Target, thymidylate synthase from Gammaproteobacteria: MRQYLDLCQRIIDEGQWVANERTGKRCLTVINADLEYDVANNQFPLITTRKSYWKAAIAEMLGYIRGYDNAAQFRAIGCRTWDANANENPAWLNNPHRKGDDDMGRVYGVQGRRWQQADGSTLDQLQKIADDLNRGIDDRGEILTFYNPGEFDLGCLRPCMHTHTFSVLADTLYLTSYQRSCDVPFLYPL

Starting minibinder, 63 residues: DDEEEIRRALEDAVDDAPQDYGGEEFTRRIYYLLALLFVAYVASSSFHSSSFSTTRHRFRLKI

Predicted starting complex, target first:
Amino acid sequence: MRQYLDLCQRIIDEGQWVANERTGKRCLTVINADLEYDVANNQFPLITTRKSYWKAAIAEMLGYIRGYDNAAQFRAIGCRTWDANANENPAWLNNPHRKGDDDMGRVYGVQGRRWQQADGSTLDQLQKIADDLNRGIDDRGEILTFYNPGEFDLGCLRPCMHTHTFSVLADTLYLTSYQRSCDVPFLYPL
Amino acid sequence: DDEEEIRRALEDAVDDAPQDYGGEEFTRRIYYLLALLFVAYVASSSFHSSSFSTTRHRFRLKI
Repeated sequence: MRQYLDLCQRIIDEGQWVANERTGKRCLTVINADLEYDVANNQFPLITTRKSYWKAAIAEMLGYIRGYDNAAQFRAIGCRTWDANANENPAWLNNPHRKGDDDMGRVYGVQGRRWQQADGSTLDQLQKIADDLNRGIDDRGEILTFYNPGEFDLGCLRPCMHTHTFSVLADTLYLTSYQRSCDVPFLYPL
Repeated sequence: DDEEEIRRALEDAVDDAPQDYGGEEFTRRIYYLLALLFVAYVASSSFHSSSFSTTRHRFRLKI
């Protein structure tokens, strides 16, 4: 909680107004914010969100782990966050790579589980990271990326939470994740 | 409380994930942290605010 209030204060004190060309909104913006969560000491990211929203967030990640690429698959596990992007985004609706209703294309789950390689093979990034760490291998390159510029036109949305680095030091697993666009609530839920 | 409920929902989701790797402990911890990351993402959502940040989320979990 404290760190979100501190970030809000920094945005007020140092932020710059920037127009978001995609949405047309003007936002008071800072760059390079850091949020830390010591999960071993119960520092959870539970600051001002409704129960139904964090339930959907957990289901969303489960869908990515399962490699889902269809909004109906996400709905079946309680996550509706893809409904609009798959079915109401005009740019995607007019995209010839879209396969039909509920098709999300090659986004998060596909990129994480079935990354297309240059030699025609498929890389399961999440499996590779899990295998390496379970065998005691950490070459400091245990990186899961959803950010595939060569395939942005093959999916309904460019990723926000796009790169995730895992590391092990002593008795601790570290995750560092990069979010390119984070709306910071000013003391409001949602 | 809400934190315990979230923790249990995370564990349930991890149990429902593919476990064909032989039930390895890092697999479960990786999935747990990734799911928790998306809880953090939702918790940072704007309501009608006009504020943005490029943000790193850093998690530590004992193994």

The binder's first helix lies against target F44, W54 and I58. Its second helix runs along a largely hydrophobic surface that includes target M61, L133, M161 and F166. Its strand pairs with target strands on both sides, along L28 to V39 and L173 to Q179. All structures and outcomes here are computed predictions, and none has been measured. Each mutant is built on the reference, the best design so far, which at first is the starting sequence.

For the binder carrying A9N/Y21I/L61K, predicted association is disfavored relative to the reference. N9 still touches target W54, while I21 trades a hydrogen bond to target Q127 for wider packing. K61 keeps its backbone pairing but loses leucine's contact with target V39. Either loss could contribute.

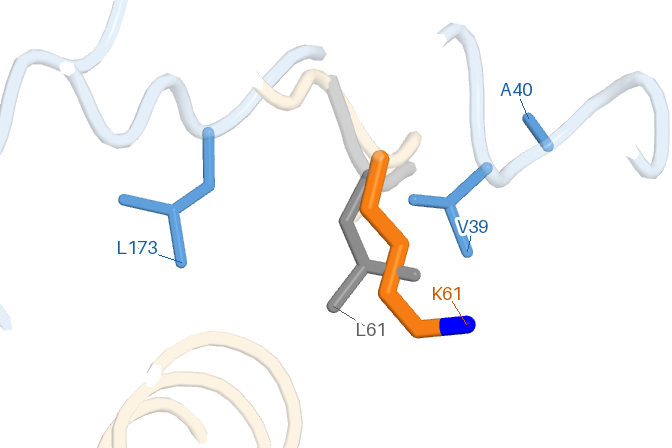
L61K beside target V39, A40 and L173, with the old side chain gray, the new one orange and target residues blue. In every panel, a dashed line is a polar contact in that particular model; only those that persist from model to model count as bonds in the text.

L36V/F59L/L61R in the binder: likely a poorer binder than the reference. The shorter V36 loses target P45, and L59 packs against target V39 in place of L175. Like lysine, R61 gives up target V39, suggesting that a positive side chain suits this nonpolar spot poorly.

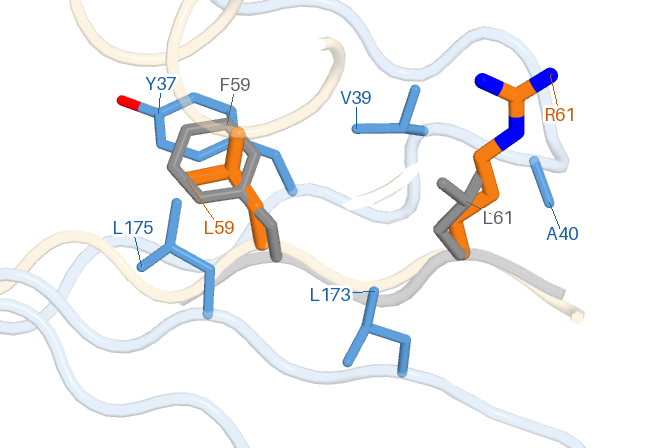
F59L/L61R near target Y37, V39, L173 and L175.

The F26G/L33M mutant probably binds the target far worse. It cannot be placed reliably, so its contacts are unknown. In the reference, F26 rests on target L133, N134 and V168, and L33 on target L173 and L175. Glycine removes the ring and may loosen the helix, though its effect cannot be separated from that of L33M.

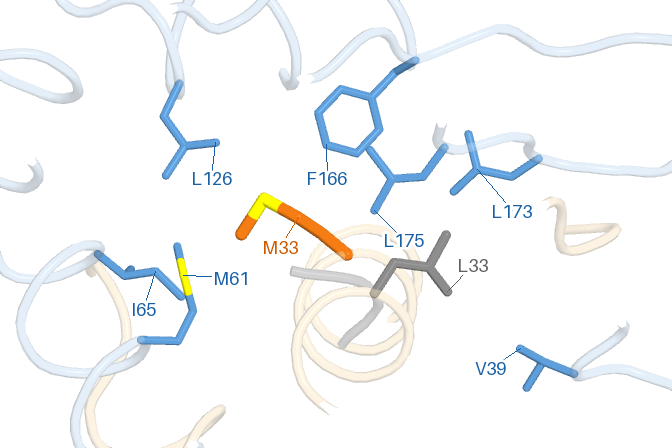
L33M overlaid on the reference pose, near target F166, L173 and L175.

Following T54M/T55A, predicted binding is essentially unaltered. M54 exchanges hydrogen bonds with target N32 and A33 for a backbone bond to Q179 and packing against I31. A55 keeps its own backbone bond to target Q179. The strand seems able to adjust its pairing, and the reference stays.

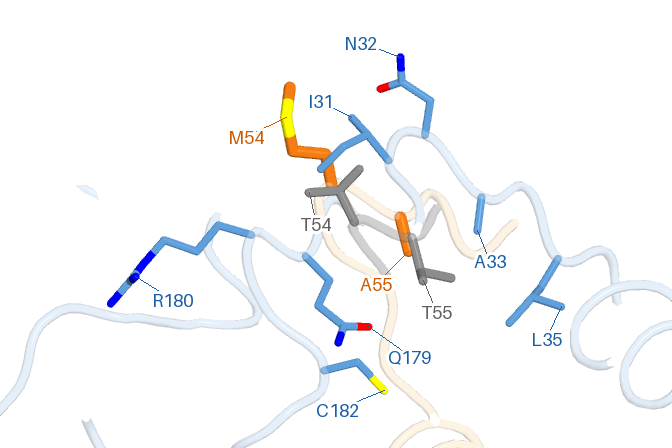
T54M/T55A among target I31, N32, A33 and Q179.

Binding after L33M/T54A is predicted to be worse than that of the reference. M33 touches the same target leucines as before, while A54 pairs with target Q179 and R180 instead of N32 and A33. A similar switch is tolerated in the previous mutant, so the contacts do not clearly explain the decline.

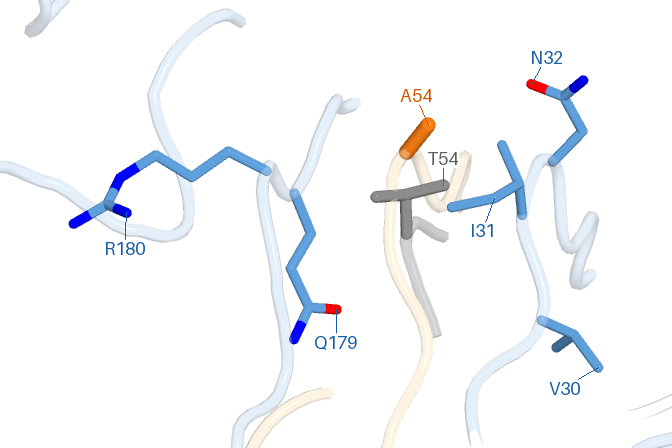
T54A with target N32, Q179 and R180.

With A35L/L36Y/F38H, modelled association is favored, and this mutant becomes the reference. Binder L35 extends beyond target M61 to I58, L62 and I65, plausibly filling hydrophobic space that alanine leaves empty. Y36 trades target P45 for N42. H38 keeps most of phenylalanine's packing, and its polar ring adds a hydrogen bond to target E60. Any of the three may contribute.

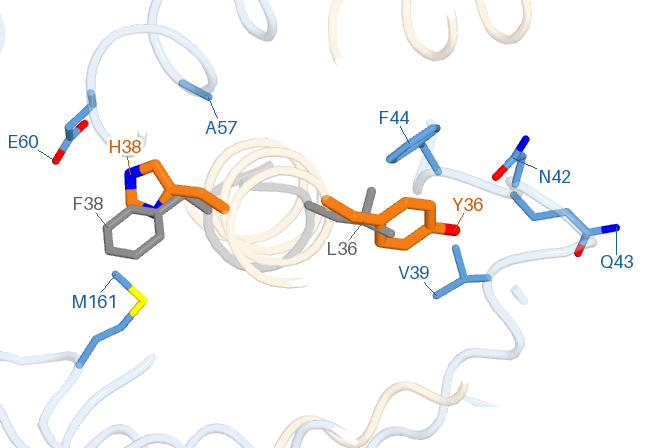
L36Y/F38H with target N42, F44, A57 and E60.

L10Y/S53M: likely a weaker binder than the new reference. Y10 adds target F44 to its contact with I58, and M53 reaches target L7 and V30 while staying paired with C182. Nearby, binder S51 loses its backbone pairing with target V184, so the extra bulk may come at the expense of the surrounding fit.

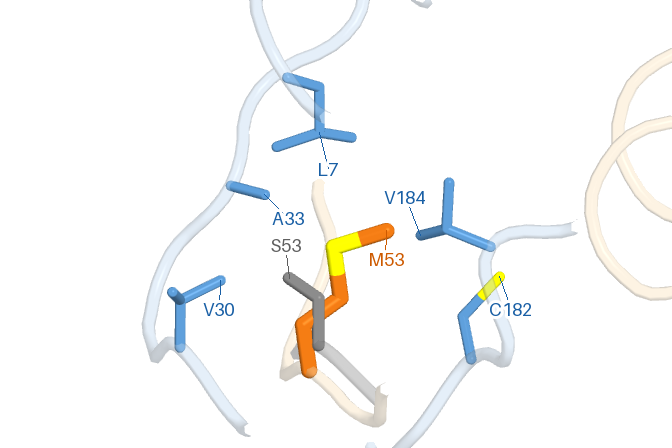
S53M near target L7, V30 and C182.

The F47A/I63R mutant probably binds about as well as the reference and is not kept. A47 retains target P185 but loses I47 and T48, while R63 holds target D171 much as isoleucine does. Either the lost ring contacts matter little, or new packing of binder F26 and R29 against target L173 offsets them.

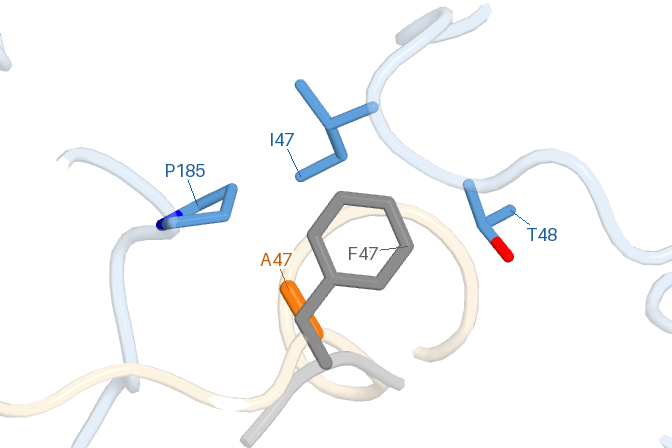
F47A beside target I47, T48 and P185.

Following F47A/T54R/T55V, computed binding is about unchanged, and the reference stays. A47 has no stable partner, R54 keeps a backbone bond to target A33, and V55 loses threonine's hydrogen bond to target Q179 while remaining paired with its backbone. Main-chain pairing may matter more here than either threonine hydroxyl.

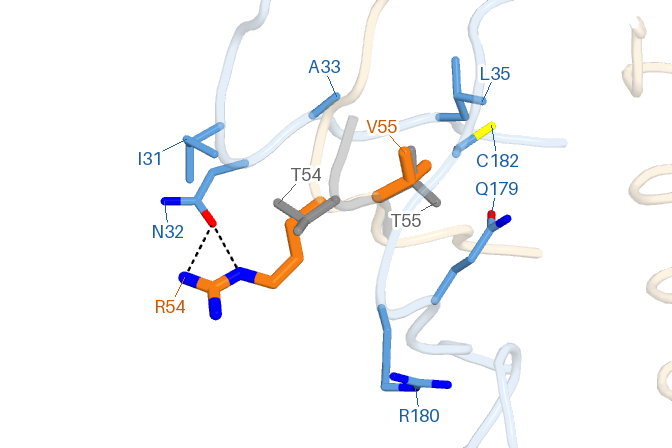
T54R/T55V among target N32, A33, Q179 and C182.

Binding after I6P/E25R/I63K is expected to be poorer than that of the reference. The direct contacts hardly change: P6 still meets target F44 and W54, R25 only grazes target N134, and K63 stays on target D171. Proline lacks the amide hydrogen that a helix uses, so a disturbed first helix is one possible cause.

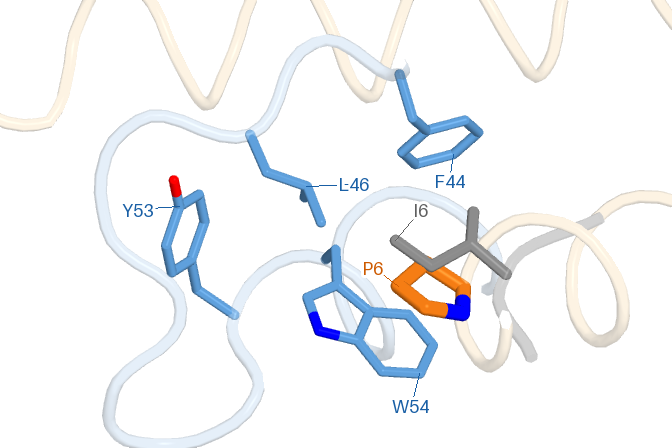
I6P next to target F44 and W54.

For the binder carrying R7S/S45F/F47R, predicted association is on par with the reference, which is retained. F45 gains broad packing across target Y4, L35 and C182 to V184. However, S7 nearly lets go of target N42, and R47 leaves target I47, T48 and P185. The gains and losses may cancel.

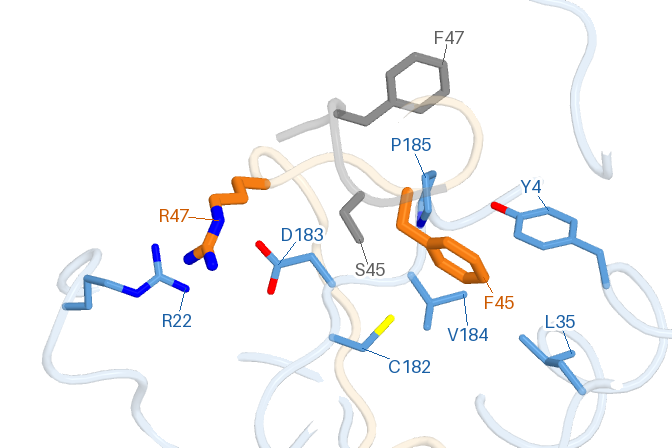
S45F/F47R with target Y4, D183, V184 and P185.

A13G/F52A in the binder: likely level with the reference, and not carried forward. Position 13 only brushes target I58 and L62 either way. A52 loses packing against target C27 and D183 and pairing with L28 and V30, which suggests that this end of the strand bears little of the load.

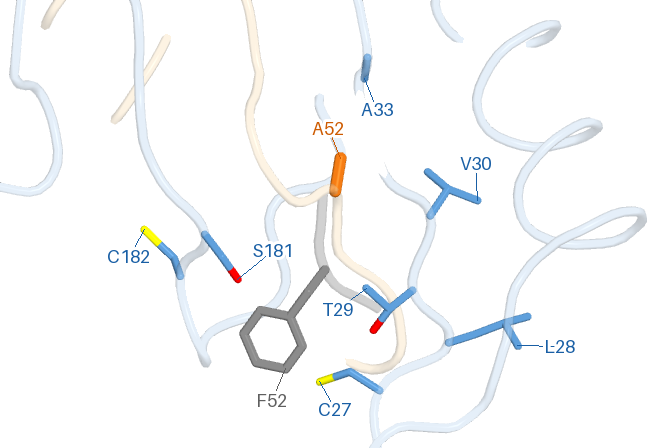
F52A near target C27, L28, T29 and V30.

The S51G/L61F mutant binds about equally, probably, so the reference stands. The pose shifts, and G51 leaves target I11 and V184 to pair with L28. Unlike lysine or arginine, F61 keeps target V39 and adds Y37 and L175, consistent with a preference for a hydrophobic side chain.

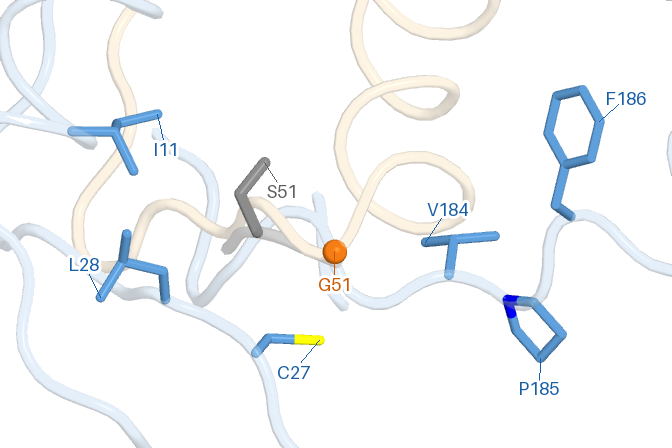
S51G with target I11, L28 and V184.

Following S46F/F59L, predicted binding is enhanced, and both replacements join the reference. F46 gives up serine's hydrogen bonds to target R50 and lays its ring against target I47 and Y53. L59 preserves packing with target Y37, V39 and L175. Burial of the new ring is a plausible source of the gain, but S46F is not tested alone.

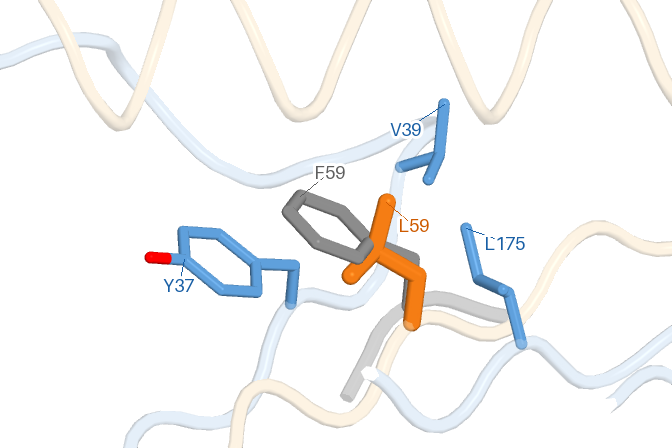
F59L against target Y37, V39 and L175.

Binding after S51D/H57L is modelled as worse than that of the updated reference. D51 moves from target I11 and V184 to C27 and L28. L57 keeps its backbone pairing, but cannot make histidine's hydrogen bonds to target Y37 and Q179. Leaving those polar groups without their partner may be the cost.

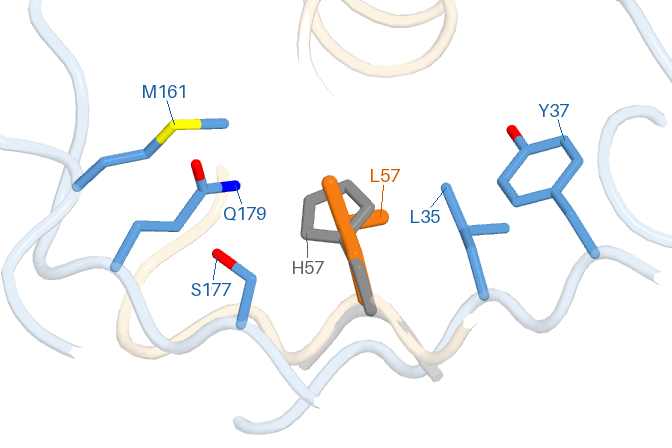
H57L among target Y37, M161, S177 and Q179.

With S51D/F52H/T54R, computed association roughly matches the reference, which stays. D51 hydrogen-bonds to target N20, H52 makes only glancing contacts, and R54 remains paired with target N32 and A33. Because S51D is tolerated here, H57L looks the likelier cause of the previous decline.

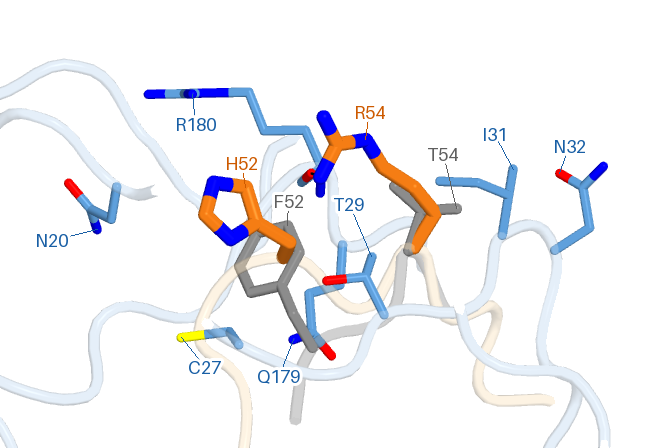
F52H/T54R near target C27, T29, I31 and R180.

L35H/L37F/V39D: likely a far poorer binder than the reference. H35 puts a polar ring among target I58, M61, L62 and I65, and the larger F37 reaches target H164 and S177. D39 largely loses valine's packing against target F44, W54 and I58. Polarity and charge in this nonpolar patch probably hurt, since they shed water with little in return, although F37 may share the blame.

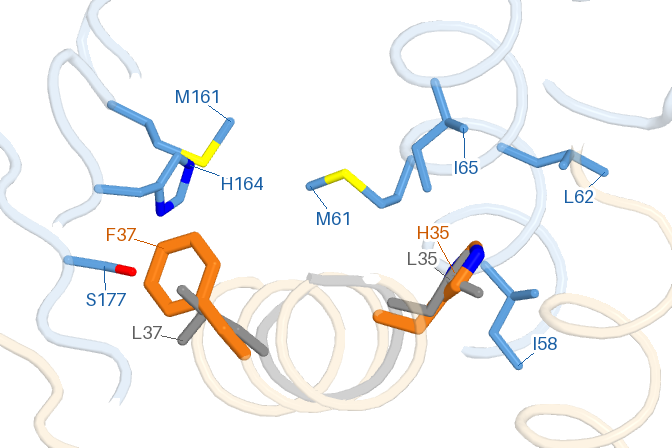
L35H/L37F with target I58, M61, I65, M161 and H164.

The best design carries A35L/L36Y/F38H/S46F/F59L and is predicted, with a confidently modelled interface, to bind far better than the start: DDEEEIRRALEDAVDDAPQDYGGEEFTRRIYYLLLYLHVAYVASSFFHSSSFSTTRHRLRLKI

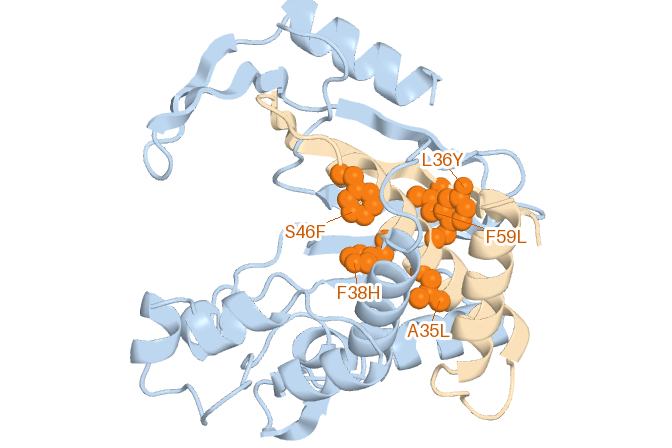
The final complex, with the target pale blue, the binder pale orange and side chains that differ from the start as orange spheres.

Against this target, the predictions favor a second helix with a well-filled hydrophobic face: binder F26 by target L133 and V168, L33 by target L173 and L175, and binder L35 and V39 around target I58. They also favor aromatic rings at binder 36, by target F44, and at 46, by target I47 and Y53. Polar side chains fit where they have partners, as binder H38 has in target E60 and binder H57 in target Y37 and Q179. The strand does best with backbone pairing on both sides and hydrophobic residues at 59 and 61, while binder positions 47, 51, 52, 54 and 55 tolerate some variety.

The predictions disfavor polar or charged residues at binder 35 and 39, positive charge at 61, leucine at 57, and helix breakers at 6 and 26. Every mutant combines replacements, so each preference at a single position remains an inference.